The target was a CFEM domain-containing protein from Fusarium.

Target sequence: MKVSAFLSSVAVTLASIGSANAATPLCAITCFTAVMNHEAAKTCTEANMFLCMCKIKALTLAYRDCACSSCLTPQSKLDAIATGKDICNQYQAPVAWLPDTCPA

Starting nanobody (VHH) binder, numbered sequentially along the chain: EVQLVESGGGVVQPGGSLRLSCAASGFPISSAIMYWYRQAAGIERELIASIVPDGGTYYVDSVKGRFTISRDNSENTMYLQMNSLRAEDTGLYYCASKPLTLRGTILRFEHYWGQGTLVTVSS

Modelled complex:
Amino acid sequence: MKVSAFLSSVAVTLASIGSANAATPLCAITCFTAVMNHEAAKTCTEANMFLCMCKIKALTLAYRDCACSSCLTPQSKLDAIATGKDICNQYQAPVAWLPDTCPA
Amino acid sequence: EVQLVESGGGVVQPGGSLRLSCAASGFPISSAIMYWYRQAAGIERELIASIVPDGGTYYVDSVKGRFTISRDNSENTMYLQMNSLRAEDTGLYYCASKPLTLRGTILRFEHYWGQGTLVTVSS
């Protein structure tokens, strides 16, 4: 078992869903499930799906594209991308290459 | 609570068949990726098959054409039909999943394992 075993328990908090301080928009949750259907998810061997989403560029992009198409407001798109980046930072697998905004 | 329980392992001659079952609880299998792994003596667990929520499948080359993954969503059970078994198929077979779950306010996407079922292919 690898270094990822020490990070397998990091979780995304749904703190304050439906409150003024919500950090994770509901559309981002939909996009976490969308990566499960991607071809690259079939062979994910990481300790959790968030690690696969961060380490496999195709899954990172699938999450971002889902956020950009499924989140209805500009702010929710920004929040969803930030949530994905924050998860990846928590797993020490940052996706600095991913822009903070949706493509035009 | 997520729980995965394998069954159906046993002793079989080369060329024979077995059907493994993985009964899941704590999440609907239709909403998660379901995996089969195999572990032979002295070897790391290897991924051999998977099925995603939309039904797409994967097989490692060594089992492709001989093994079939399937699921029955009404029974919340996944299956592995193993045909044309070979001595090198001997090992512990584990089912696994990475369901998206909510525990309190914490969203989790972690890997869960069954305890394994033993398959022995011997002449």

All structures and binding effects described here were predicted by computation, and none was measured.

## Variant 1: P53L and L102F

The first variant enlarged two binder residues: P53 in CDR2, which rested against target M36 and N37, and L102 in CDR3, which touched target L14. Predicted affinity fell, and the starting design remained the current lead. The variant could not be placed reliably on the target. Losing proline's backbone constraint may have loosened CDR2, but the effects of the two edits could not be separated.

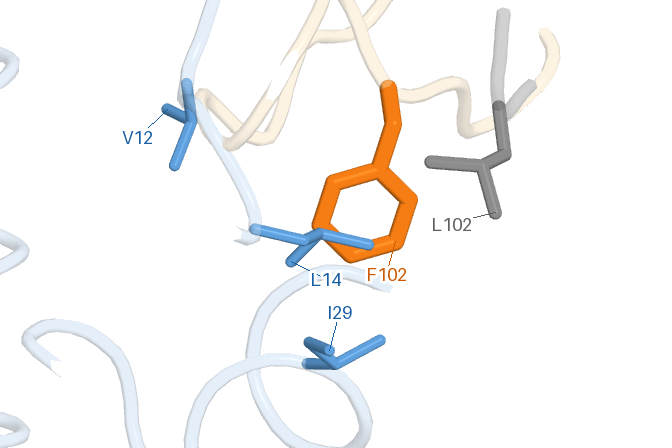
L102F, overlaid on the earlier pose, with the old side chain in gray, the new one in orange and target V12, L14 and I29 in blue. Dashes in these pictures mark polar contacts in a single prediction; the text counts only contacts that most of the models share.

## Variant 2: G56R

G56R put a long, positive side chain on a CDR2 residue that only grazed target K42. The variant was inferior by the score, and its modelled position was uncertain. Arginine may have been repelled by the lysine, or the turn may have needed the backbone freedom of glycine.

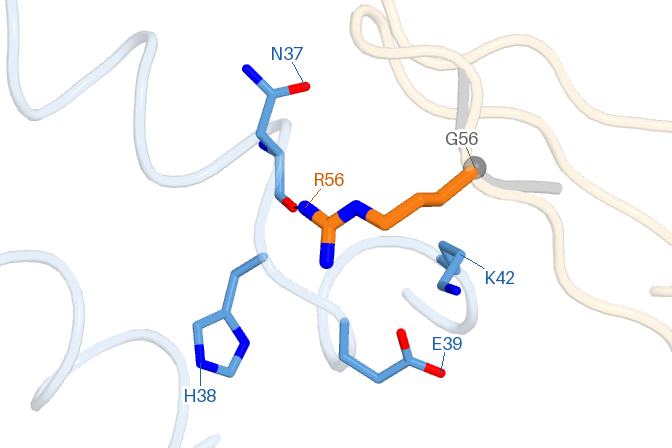
G56R beside target N37, H38, E39 and K42.

## Variant 3: I33R, S50F and R108Y

Binder I33 in CDR1 lay against target M36, A41 and M49, while S50 in CDR2 hydrogen-bonded to the backbone of target K42. R108 in CDR3 hardly reached target A11. With all three replaced, computed binding went down, and no dependable complex emerged. A charge among nonpolar groups and the loss of the serine hydroxyl were both plausible costs, though neither was tested alone.

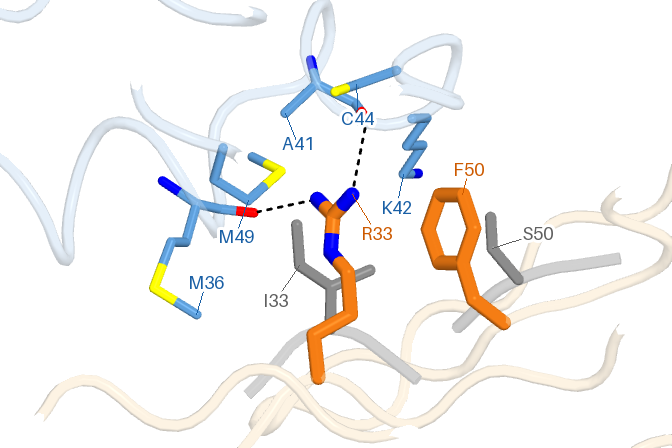
I33R and S50F with target M36, A41, K42, C44 and M49.

## Variant 4: Y58F

Y58F removed just the hydroxyl from a CDR2 tyrosine that leaned on target K42 and T43. The result was expected to be a weaker binder, and its contacts could not be assigned. Phenylalanine kept the ring, so the original packing did not explain the loss. The hydroxyl may have suited these polar neighbors.

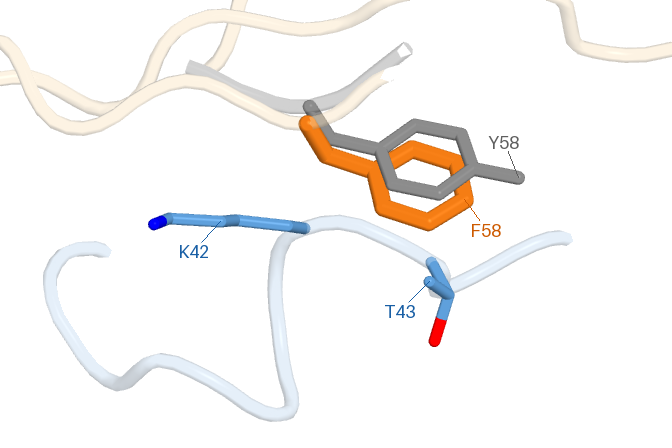
Y58F next to target K42 and T43.

## Variant 5: S50W and D54N

Both edits lay in CDR2, where S50 bonded to the backbone of target K42, and D54 met target N37 through packing and a backbone hydrogen bond. Predicted affinity fell sharply, leaving no trustworthy binding geometry. D54N removed a charge with little change in shape, whereas S50W put a bulky ring system at a close polar contact. Crowding at position 50 would also fit the earlier S50F variant, but remained an inference.

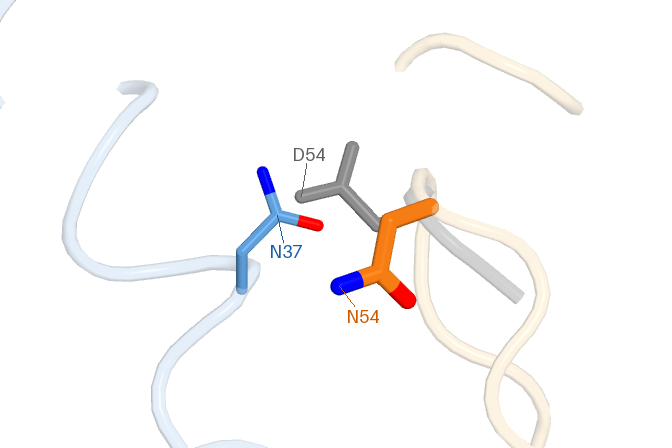
D54N near target N37, superimposed on the earlier pose.

## Variant 6: T57Q and E110T

T57 in CDR2 made a backbone hydrogen bond to target K42, and E110 in CDR3 lightly brushed target S8, S9, V10, A47 and N48. Computed binding went down when both were replaced, so the starting design was still the current lead. The complex was too uncertain to show why. Glutamine could in principle have kept the backbone bond, although either edit might have altered the local conformation.

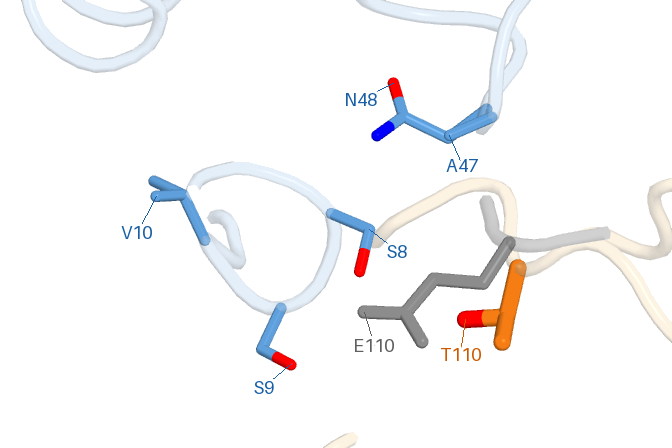
E110T, laid onto the earlier pose, with target S8, S9, V10, A47 and N48.

## Variant 7: V52I and P99F

V52I lengthened a CDR2 side chain that touched target N37 and K42, and P99F replaced a CDR3 proline with no persistent target contact. This variant was superior by the score and became the current lead.

I52 kept the same partners, and F99 only skimmed target M36. Elsewhere in CDR3, K98 stopped packing against target C44, and F109 and H111 lost their backbone hydrogen bonds with target M49 and A47, respectively. The contacts therefore did not explain the gain. Removing the proline may have let the loop settle differently, but neither edit was isolated.

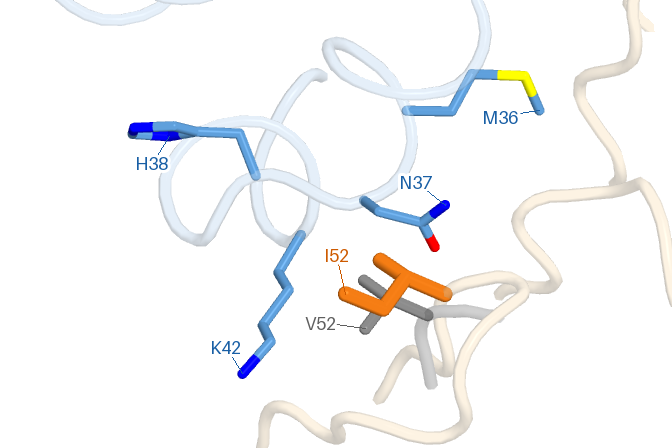
V52I among target M36, N37, H38 and K42.

## Variant 8: F109W

F109W enlarged the CDR3 ring that sat on target M36, M49 and F50. Predicted affinity rose, and the edit was carried forward. W109 retained all three partners and formed a backbone-to-backbone hydrogen bond with target V10, while binder L107 gained contact with target L14. Flexible methionines and a phenylalanine make an accommodating surface for aromatic rings, which probably allowed the indole to fit as the loop picked up additional contacts.

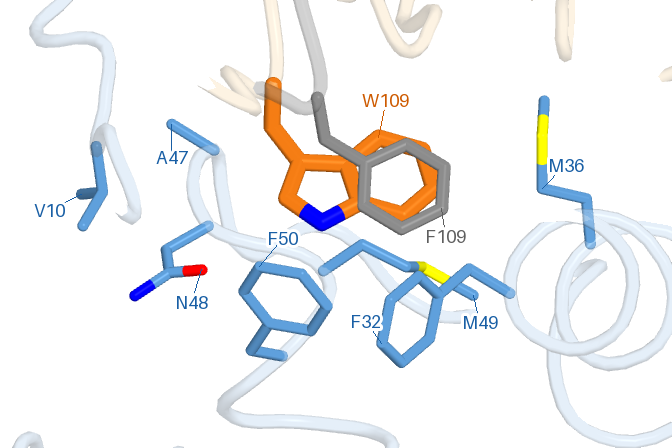
F109W with target V10, F32, M36, M49 and F50.

## Variant 9: R108Y and Y112A

In CDR3, R108 now rested on target A11, and Y112 had only a glancing contact with target F6. Replacing both gave a design inferior to the current lead by the score, and it was dropped.

Y108 still met target A11, and A112 grazed target F6 and L7. Binder L100, W109 and E110 even gained packing against target M36, F32 and L7, respectively. These additions did not account for the decline. One possibility was that Y112 had helped support the loop itself.

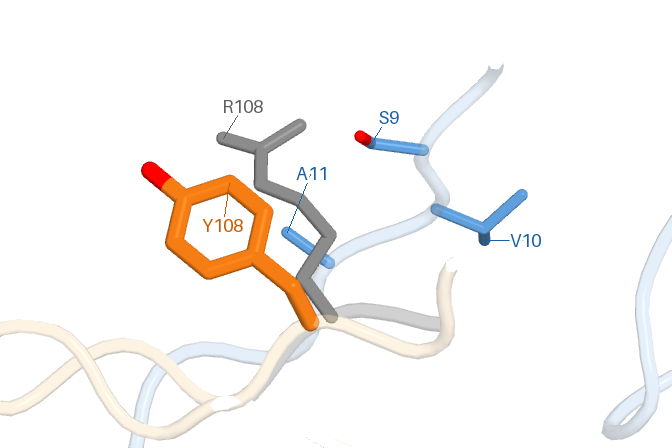
R108Y alongside target S9, V10 and A11.

## Variant 10: T105G, W109F and E110D

Three CDR3 residues changed together. T105 shared a backbone hydrogen bond with target L14, W109 shared one with target V10 while covering target M36, M49 and F50, and E110 just reached target S9. Computed binding went up, making this the current lead.

G105 had no lasting contact, and D110 brushed target A47 and N48. The restored F109 lay against target F32, M36, M49 and F50, its backbone now bonded to M49. Binder I33, Y37 and K98 gained packing against target A41, T45 and N48, respectively, while binder L107 and R108 let go of target L14 and A11. The edits together seemed to trade the target's N-terminal stretch for a closer fit around target residues 32 to 50.

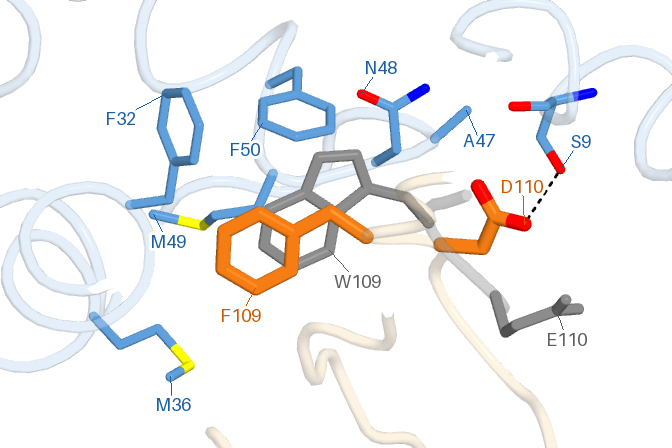
W109F and E110D with target S9, F32, M36, A47, N48, M49 and F50.

## Variant 11: S31T and Y58A

S31T added a methyl group in CDR1, where the serine scarcely met target M36, and Y58A removed the CDR2 ring lying on target K42 and T43. The variant was expected to be a much weaker binder and had no reliable modelled position. Loss of the ring was the likelier cause, since even Y58F had been unfavorable, although S31T may have contributed.

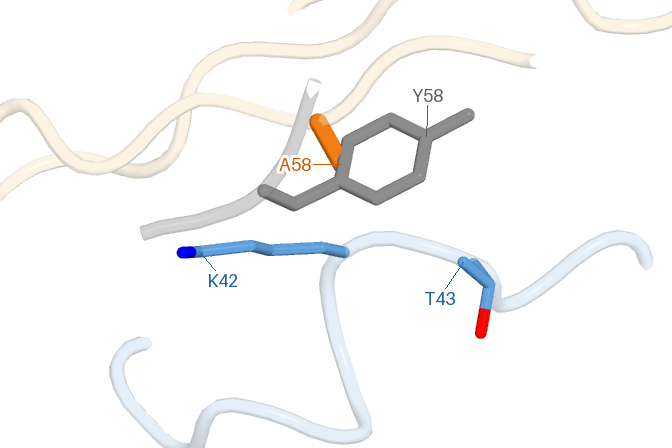
Y58A beside target K42 and T43.

## Variant 12: T57I, Y58L and F109H

In CDR2, T57 bonded through its backbone to target K42, and Y58 covered target K42 and T43. In CDR3, F109 contacted target F32, M36, M49 and F50 and bonded to the M49 backbone. Predicted affinity fell steeply with the three edits, and no convincing complex was obtained. Leucine lacked tyrosine's flat face and hydroxyl, and histidine offered a smaller, more polar ring to a hydrophobic patch, so several losses may have combined.

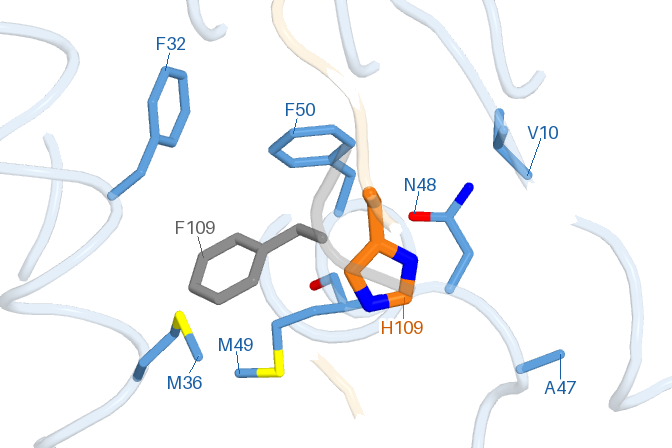
F109H with target V10, F32, M36, M49 and F50.

## Variant 13: I52V and H111K

I52V restored the original valine at the CDR2 contact with target N37 and K42. H111K replaced a CDR3 histidine that touched target A47 and shared a backbone hydrogen bond with it. Expected to be a stronger binder, this variant took over as the current lead.

V52 reached target M36 as well as N37 and K42. K111 kept both interactions with target A47 and added a hydrogen bond to the backbone of target T45. Binder Y35 also gained a bond to the backbone of target A41, and binder D110 one to target N48. Lysine's long, flexible donor plausibly suited the carbonyls of this target loop, though the valine may have shared the credit.

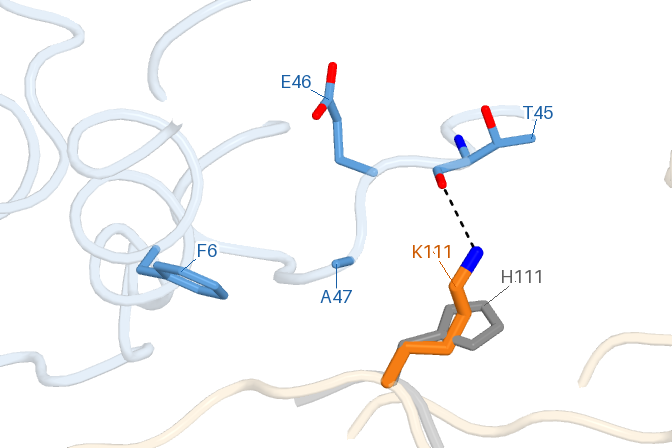
H111K near target F6, T45, E46 and A47.

## Variant 14: L107R

L107R placed a charge on a CDR3 residue that nestled against target F32 and F50. Computed binding went down by a wide margin, and the new contacts could not be established. As a single edit, it tied the loss to position 107. The likely reason was the cost of stripping water from arginine at a nonpolar surface that leucine had matched well.

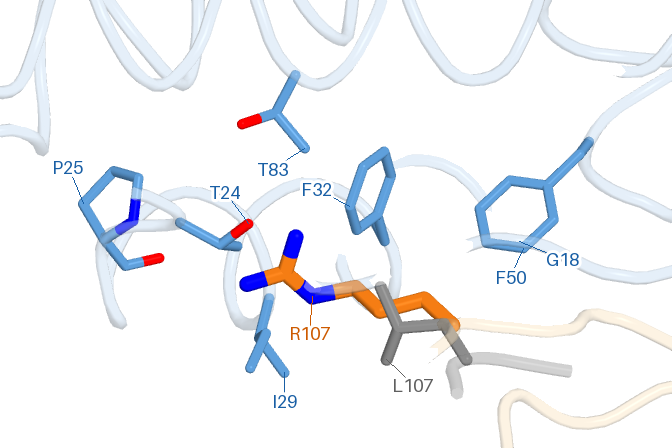
L107R, overlaid on the earlier pose, with target residues including P25, I29, F32 and F50.

## Variant 15: S50F and K111E

S50 in CDR2 bonded to the backbone of target K42, and K111 in CDR3 to those of target T45 and A47. The variant replacing both was far inferior by the score, with no well-defined placement. Neither new side chain could ordinarily donate a hydrogen bond to a carbonyl. Phenylalanine may also have crowded the interface, and glutamate may have been repelled by target E46.

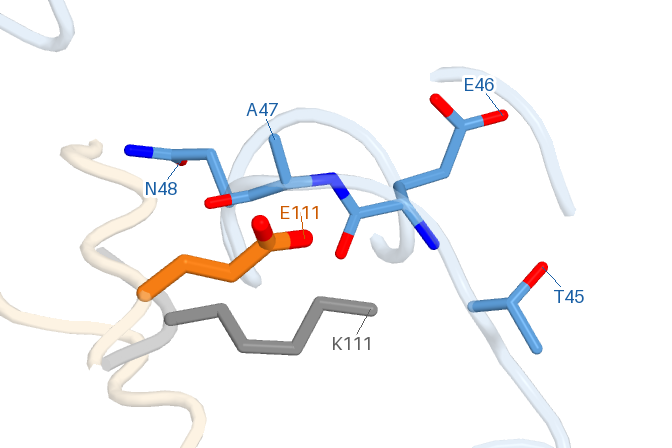
K111E, set onto the earlier pose, beside target T45, E46, A47 and N48.

## Variant 16: R108M and F109R

In CDR3, R108 made only marginal contact with target F50, whereas F109 lay across target F32, M36, M49 and F50. Predicted affinity fell heavily after the two edits, and the current lead stood. No credible binding geometry was found. As with L107R, a charge facing the hydrophobic patch was the probable cause, though an effect of R108M could not be excluded.

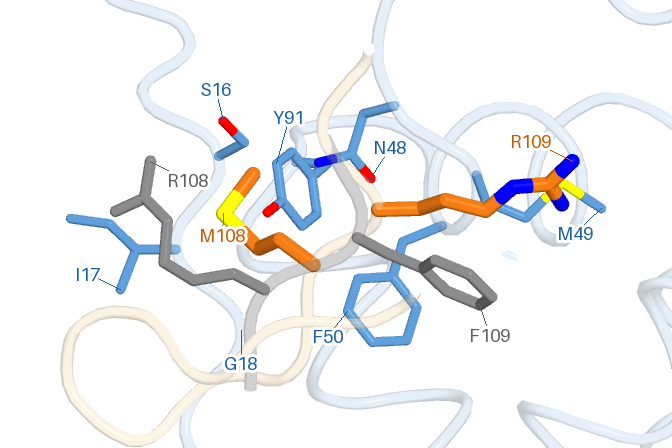
F109R and R108M, superimposed on the earlier pose, with target residues including I17, N48, M49 and F50.

## The final design and the target's preferences

Variant 13 was the best design overall and was far superior to the start by the score. It carried P99F, T105G, E110D and H111K, with positions 52 and 109 back at their original residues, and its interface was modelled with confidence.

Final sequence: EVQLVESGGGVVQPGGSLRLSCAASGFPISSAIMYWYRQAAGIERELIASIVPDGGTYYVDSVKGRFTISRDNSENTMYLQMNSLRAEDTGLYYCASKFLTLRGGILRFDKYWGQGTLVTVSS

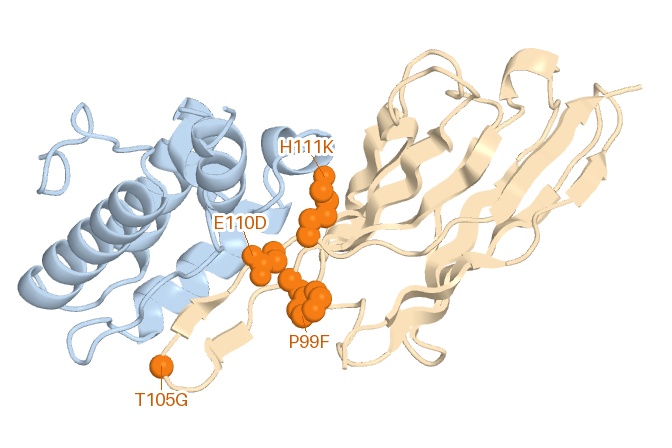
The final complex, with the target in pale blue, the binder in pale orange and the side chains that differ from the start as orange spheres.

The predictions favored nonpolar cover for target F32, M36, M49 and F50. The binder supplied it with leucine at 107 and a hydrophobic aromatic at 109, supported by I33 and L100. Tryptophan at 109 was superior by the score as a single edit, but phenylalanine served in the final loop.

Along target residues 37 to 48, the predictions favored hydrogen bonds, mostly to the target's backbone. The binder's side-chain donors were Y35, the small S50 and the long K98 and K111, while D110 bonded to target N48. In CDR2, V52, P53 and Y58 supplied packing, and D54 and T57 added backbone bonds. Tyrosine was preferred at 58 even over phenylalanine.

Single edits argued against arginine at binder positions 56 and 107. Combined edits argued, less directly, against bulky rings at 50, charge at 33, polar or charged side chains at 109, and an acid at 111.